Researcher: A helical phenylalanine, its ring available for a binder to pack around, marks this site on a sigma-70 family RNA polymerase sigma factor.

The target sequence is: MGNKRMNISDFTKSEIEVLESECNFTPDENELFLLRAQNFTLEQSAERMNISSKTAYRINIKIKNKIRKVIFKSCP

The starting nanobody is: QVQLVEYGGGSVQAGGYLRLSCVASGSTISSYVMGWYRQAPGKERELVASIFGPSITEYADSVKGRFTISRDNAKNTVYLQMNSLKPEDTAVYYCAAYLLSRGRKFYWGQGTQVTVSS

A model of the two together, with the target as the first chain:
Amino acid sequence: MGNKRMNISDFTKSEIEVLESECNFTPDENELFLLRAQNFTLEQSAERMNISSKTAYRINIKIKNKIRKVIFKSCP
Amino acid sequence: QVQLVEYGGGSVQAGGYLRLSCVASGSTISSYVMGWYRQAPGKERELVASIFGPSITEYADSVKGRFTISRDNAKNTVYLQMNSLKPEDTAVYYCAAYLLSRGRKFYWGQGTQVTVSS
């Protein structure tokens, strides 16, 4: 069973740039994504964005779903 | 650039299991998205499973709960454990690799036949 959580801080700079351009993030999603890429925790990110922990959690799920769609391609 | 060779294909009865291996050379697989695809006669090649990094995985709905993708970076190898095999799993299975950054180019193995008889 290889179902482990995605850690956004593990992406390289060039991968972050690809994901930012391809994932079609909303402004809140993009802000959270970049904070997580810089290794801020979800709680630290929520505080910096002046949003609740619950809101940050929901945005983080949307980010991870969009990232999965970009990473995993149906090939011809 | 990376070269990929699949091993472990064969014939098995329905309900059985097989383990496929994909051995890579020419580059380490650690920065690639690695995947298994399959193509049955007359059908399009479809994603079966893929893995990025140590544990970020994706599976086709038709194989969830039955197939497991894994990687061993020390051996430069990706595996597909196929359990509870069904006749509809019959196909040529291909290993593939691509880089996420700038990665539109897929590198493919030659494929290995899996045949599941009822």

How do they meet?

Modeller: That ring is target F72, and the nanobody's CDR1 and CDR2 gather around it and neighbouring I71. CDR3 and the framework reach target K73 and C75. The structures are computed, so every effect on binding is a prediction, not a measurement. Numbering is sequential along each chain, and each round starts from the parent, the best design so far.

Researcher: What does E58→L in CDR2 do?

Modeller: Predicted binding is about unchanged, so the parent stays. Leucine still rests on target F72 but gives up the salt bridge to R68, which suggests that charge pair is dispensable.

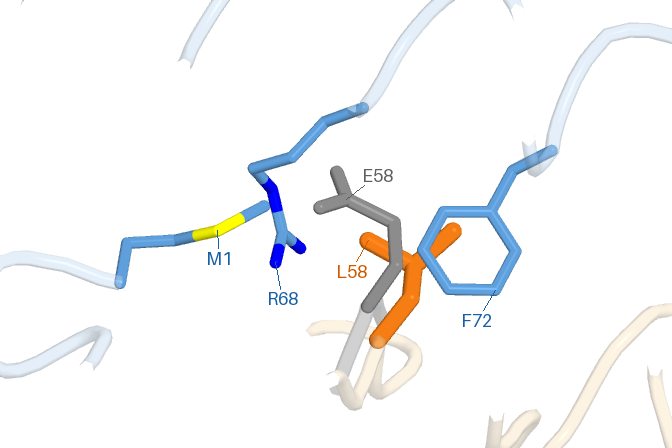
E58→L, with the old side chain gray, the new one orange, and target residues including R68 and F72 blue. Dashes in these pictures mark polar contacts in a single prediction; the text follows the consensus of the predictions, so the two can differ.

Researcher: And E58→Y with Y98→R in CDR3?

Modeller: That is a poorer predicted binder. The parent's Y98 hydrogen-bonds to the backbone of target I71 and K73. The variant cannot be placed reliably, so what replaces those bonds is unknown.

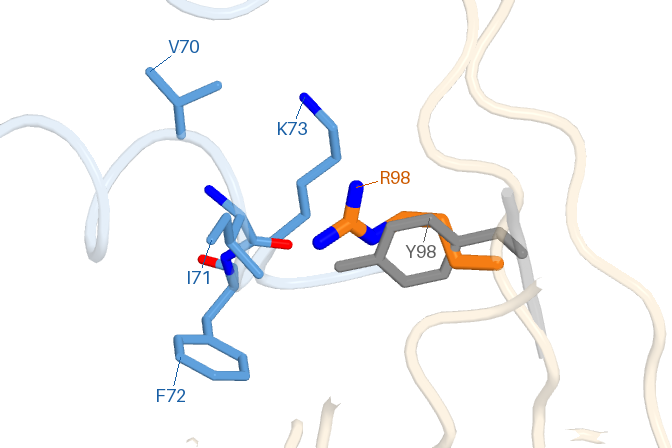
Y98→R, overlaid on the parent's pose beside target I71 and K73.

Researcher: What about S55→I in CDR2 and F106→L in CDR3?

Modeller: The pair makes a poorer predicted binder, with no dependable pose. Binder S55 has no steady contact to lose, whereas F106 lies against target K73, so removing the ring may cost packing.

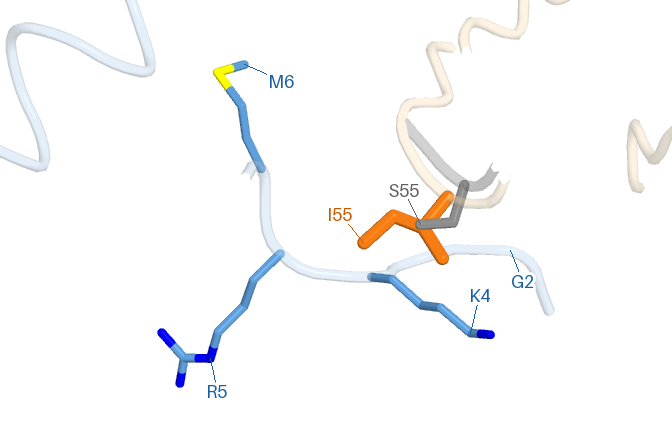
S55→I, overlaid on the parent's pose near target K4, R5 and M6.

Researcher: Suppose V33→I in CDR1 accompanies Y98→H.

Modeller: The result is a poorer predicted binder. Binder V33 sits against target I71 and F72, where isoleucine might crowd, and histidine may fall short of tyrosine's backbone partners. An uncertain pose leaves both ideas speculative.

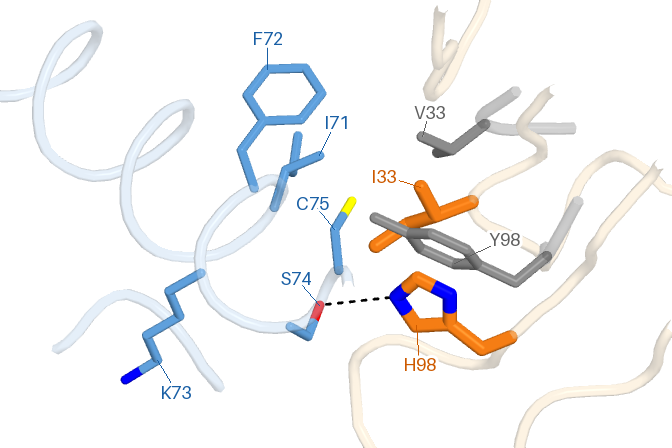
V33→I and Y98→H near target I71, F72 and K73.

Researcher: How do S55→D and E58→Y fare?

Modeller: They give a poorer predicted binder whose placement is unresolved. Tyrosine cannot keep the salt bridge to target R68, but leucine loses it harmlessly, so ring bulk or the new aspartate is a likelier cause.

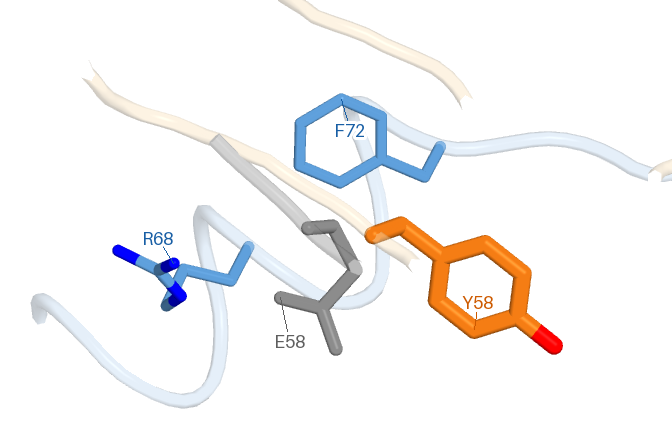
E58→Y beside target R68 and F72.

Researcher: And S50→I with S55→W, both in CDR2?

Modeller: This variant is a poorer predicted binder. The binder's small S50 fits against target F72, and a branched replacement may not, though there is no trustworthy pose to show it.

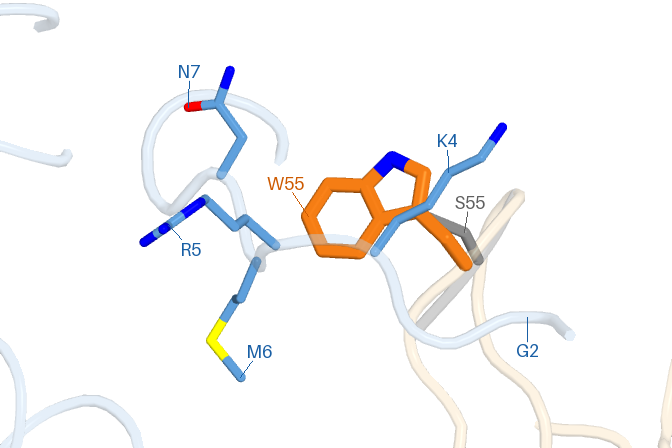
S55→W, overlaid on the parent's pose near target R5, M6 and N7.

Researcher: What happens with G53→R in CDR2?

Modeller: It is a far better predicted binder and becomes the parent. Glycine makes no steady contact, while arginine's long, positive side chain forms a salt bridge with target E15, plausibly anchoring the edge of the hydrophobic patch.

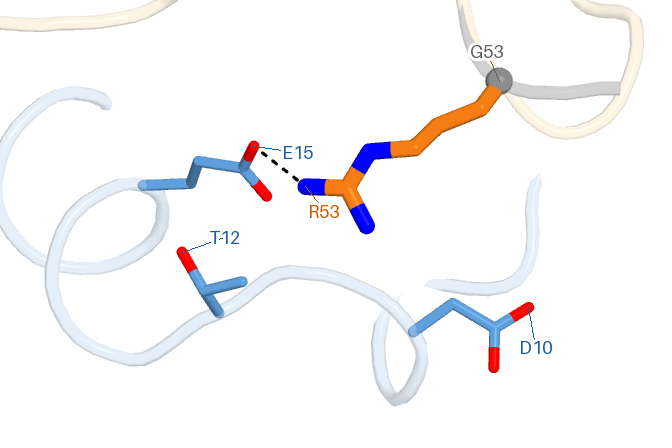
G53→R with target D10, T12 and E15.

Researcher: What of F52→L and I56→R in the same loop?

Modeller: Together they yield a poorer predicted binder. Leucine keeps target I71 but loses F11 and F72. Arginine trades packing on target M6 and F72 for contacts with N7 and F11 and a salt bridge to D10. These gains apparently fail to repay the lost packing.

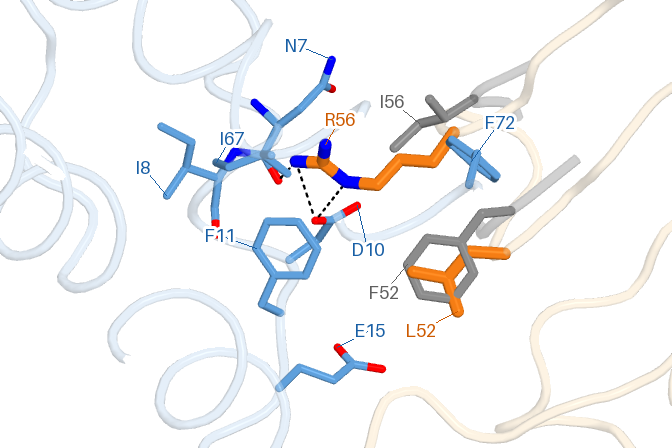
F52→L and I56→R among target N7, D10, F11 and F72.

Researcher: How does E58→V compare?

Modeller: It is an equivalent predicted binder and is not kept. Like leucine, valine holds target F72 without bridging to R68, again suggesting the charge is optional.

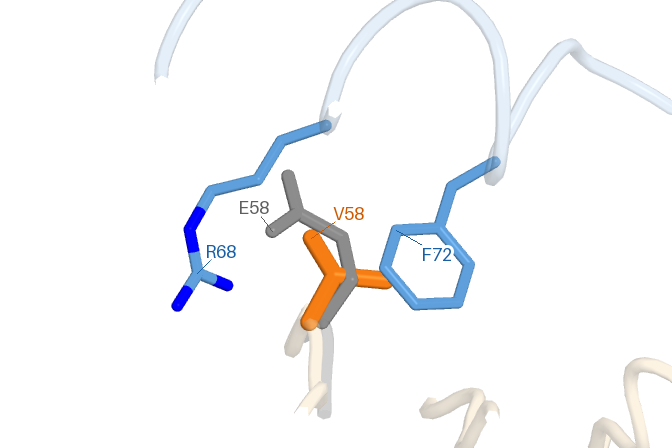
E58→V beside target R68 and F72.

Researcher: Take S55→K with L100→N in CDR3.

Modeller: That makes a far poorer predicted binder, without a reliable pose. Binder L100 nestles among target E15, V18, L19 and I71, a largely nonpolar surface that probably suits asparagine badly. The lysine may contribute too.

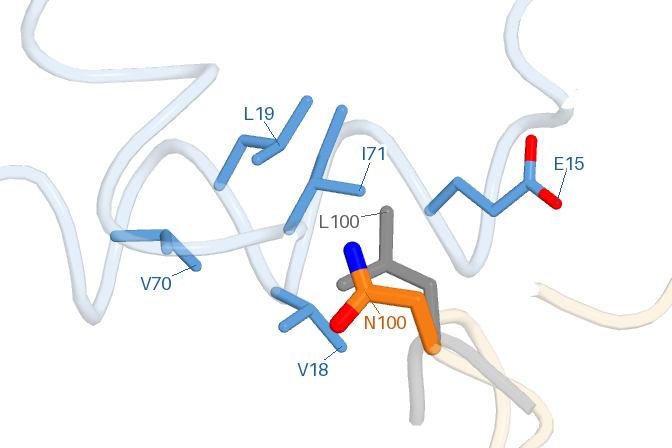
L100→N, overlaid on the parent's pose against target V18, L19 and I71.

Researcher: And I56→H with R104→H in CDR3?

Modeller: A far poorer predicted binder results. Binder H56 keeps target F72 but loses M6. Binder R104 has a salt bridge to target E22 and a hydrogen bond to the V70 backbone, while the shorter, mostly neutral histidine holds nothing steadily. Either substitution could be responsible.

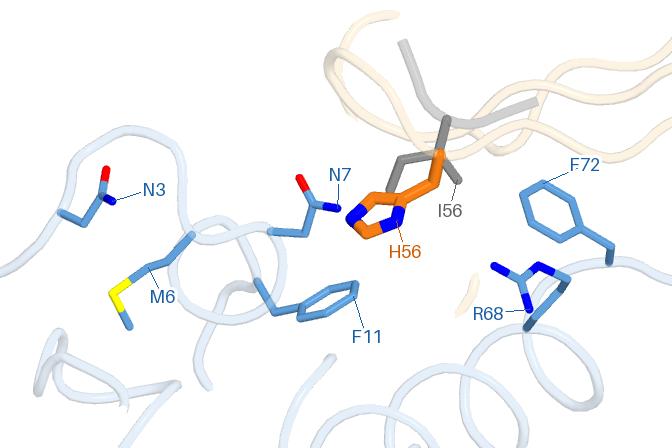
I56→H near target M6, F11 and F72.

Researcher: What does S55→W do alone?

Modeller: Predicted binding stays level, and the parent is retained. Tryptophan adds packing on target K4 to no evident benefit. Its tolerance casts suspicion on S50→I in the earlier pairing, although the parent differs.

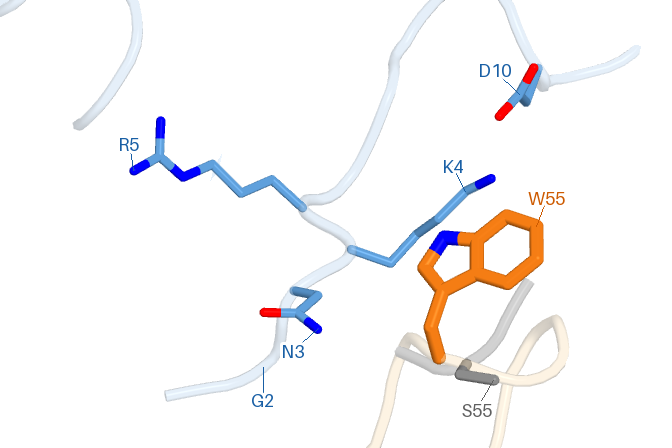
S55→W near target K4, R5 and D10.

Researcher: How about S50→R with R53→Y?

Modeller: The design is a far poorer predicted binder. Binder R50 adds a hydrogen bond to the target F72 backbone, and Y53 hydrogen-bonds to target D10 and E15. However, the salt bridges to target E15 and R68 disappear. Since losing the latter is tolerated elsewhere, the former or crowding near F72 seems more important.

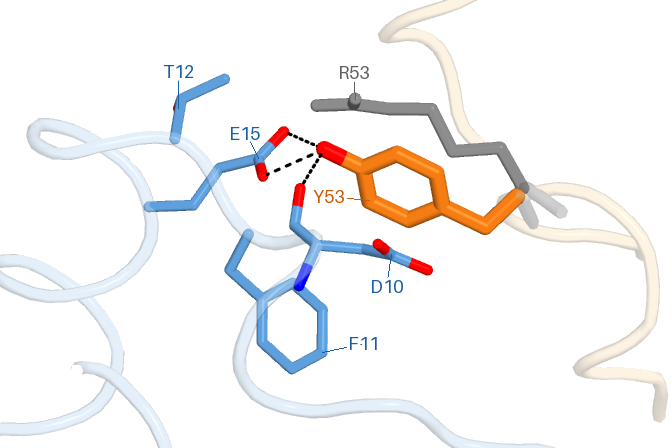
R53→Y with target D10, F11 and E15.

Researcher: And F52→L with S101→T in CDR3?

Modeller: This pair gives a better predicted binder, and both carry forward. Leucine keeps only target F11, while threonine, with its extra methyl, packs on target V18, which serine just grazes. Binder S55 gains hydrogen bonds to target D10 and the backbone of M6 and N7. CDR2 may be settling closer, but neither substitution is isolated.

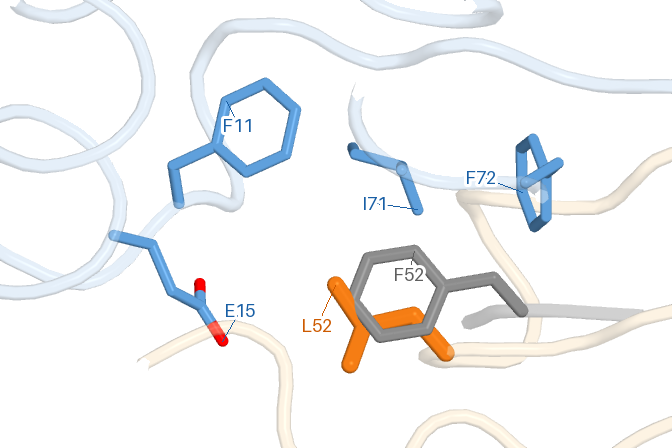
F52→L among target F11, I71 and F72.

Researcher: What comes of L100→I with F106→L?

Modeller: It is a poorer predicted binder. Isoleucine keeps the same target partners, E15, V18 and I71, but binder L106 loses the ring's packing on target K73 and P76 and only brushes C75. Both rounds containing F106→L fare worse, hinting that the ring matters.

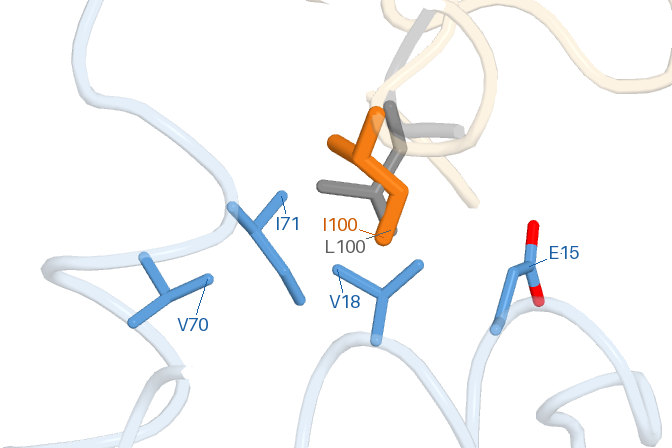
L100→I against target E15, V18 and I71.

Researcher: And R53→N by itself?

Modeller: That leaves a far poorer predicted binder. Short, neutral asparagine loses the salt bridge to target E15 and scarcely reaches D10, and binder S55 loses its backbone pairing with target M6 and N7. Arginine seems to steady the whole loop.

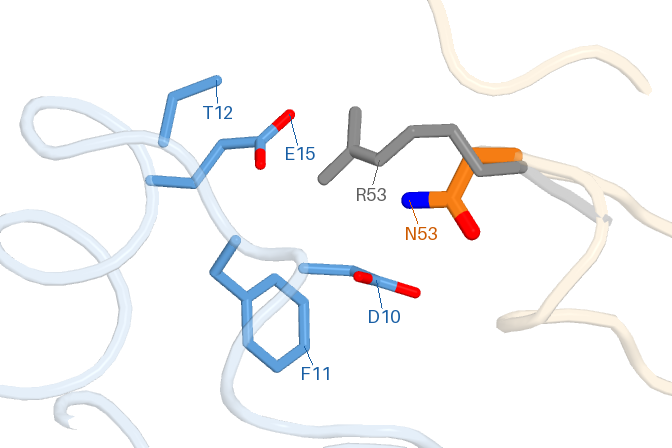
R53→N with target D10 and E15.

Researcher: What about Y59→N in CDR2 with Y98→F?

Modeller: They make a better predicted binder, which becomes the parent. Asparagine largely withdraws from target G2, N3 and K4, and phenylalanine, lacking the hydroxyl, drops the hydrogen bonds to target I71 and K73. Elsewhere, binder E58 gains a salt bridge to target K4, and binder V33 and F106 gain packing on target I71 and C75, respectively. The contacts do not clearly explain the net gain.

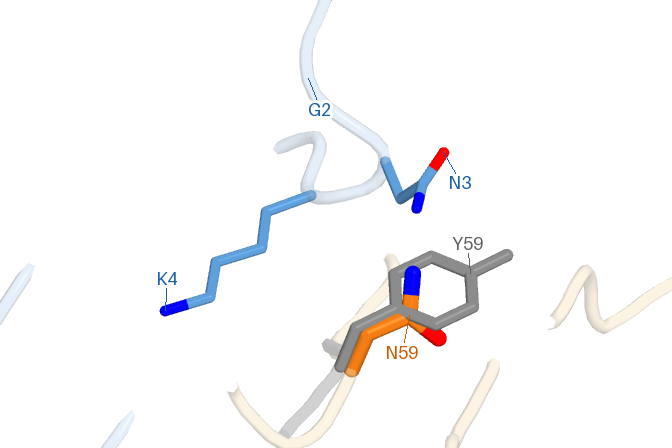
Y59→N beside target G2, N3 and K4.

Researcher: And T57→Y in CDR2 with F98→T?

Modeller: This is a far poorer predicted binder. Binder T57 hydrogen-bonds with target N3, R5 and R68, whereas tyrosine reaches only G2, and binder T98 loses even the light touch on target I71. The pose shifts and binder S55 unpairs from target M6, perhaps because tyrosine is too bulky for the close backbone fit.

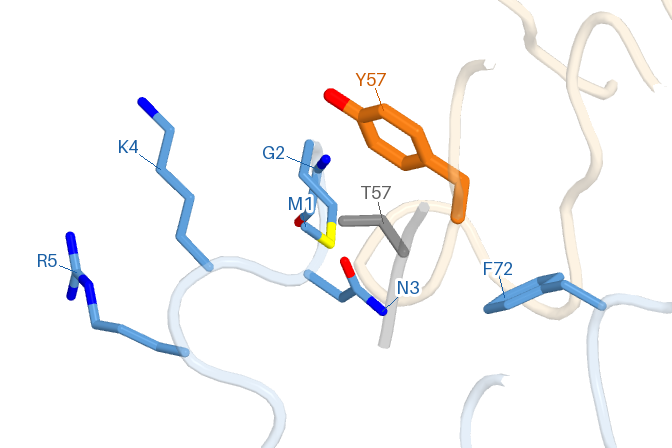
T57→Y near target G2, N3 and R5.

Researcher: Which design is best overall?

Modeller: The one carrying F52→L, G53→R, Y59→N, Y98→F and S101→T. It is a far better predicted binder than the start, with a confidently modelled interface.

Its sequence is: QVQLVEYGGGSVQAGGYLRLSCVASGSTISSYVMGWYRQAPGKERELVASILRPSITENADSVKGRFTISRDNAKNTVYLQMNSLKPEDTAVYYCAAFLLTRGRKFYWGQGTQVTVSS

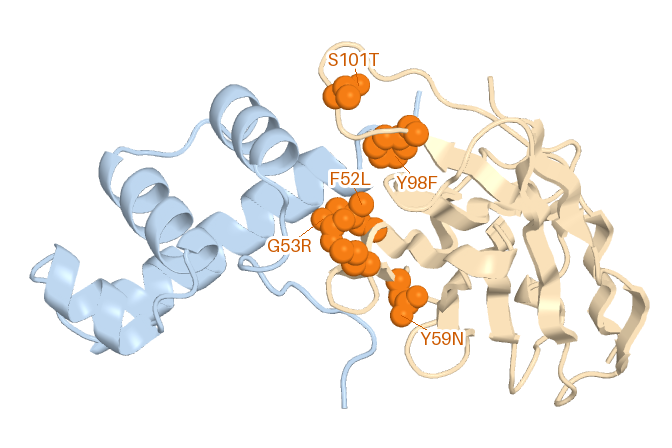
The final complex, with the target pale blue, the binder pale orange and side chains that differ from the start as orange spheres.

Researcher: So what does this target want from a binder?

Modeller: The predictions most clearly favor arginine at binder position 53, facing target E15. Paired substitutions give more tentative support to hydrophobic I56 against target M6 and F72, L100 against target V18 and I71, aromatic F106 by target C75 and P76, and positive R104 opposite target E22. They also favor compact binder residues at 50, beside target F72, and 57, along the target's N-terminal backbone.

Binder position 58 tolerates leucine or valine, and 98 accepts phenylalanine, though pairs placing arginine, histidine or threonine there fare worse. Avoid removing the charge at 53, putting polar residues on the hydrophobic patch, or adding bulk at 50 and 57, even where it brings new contacts.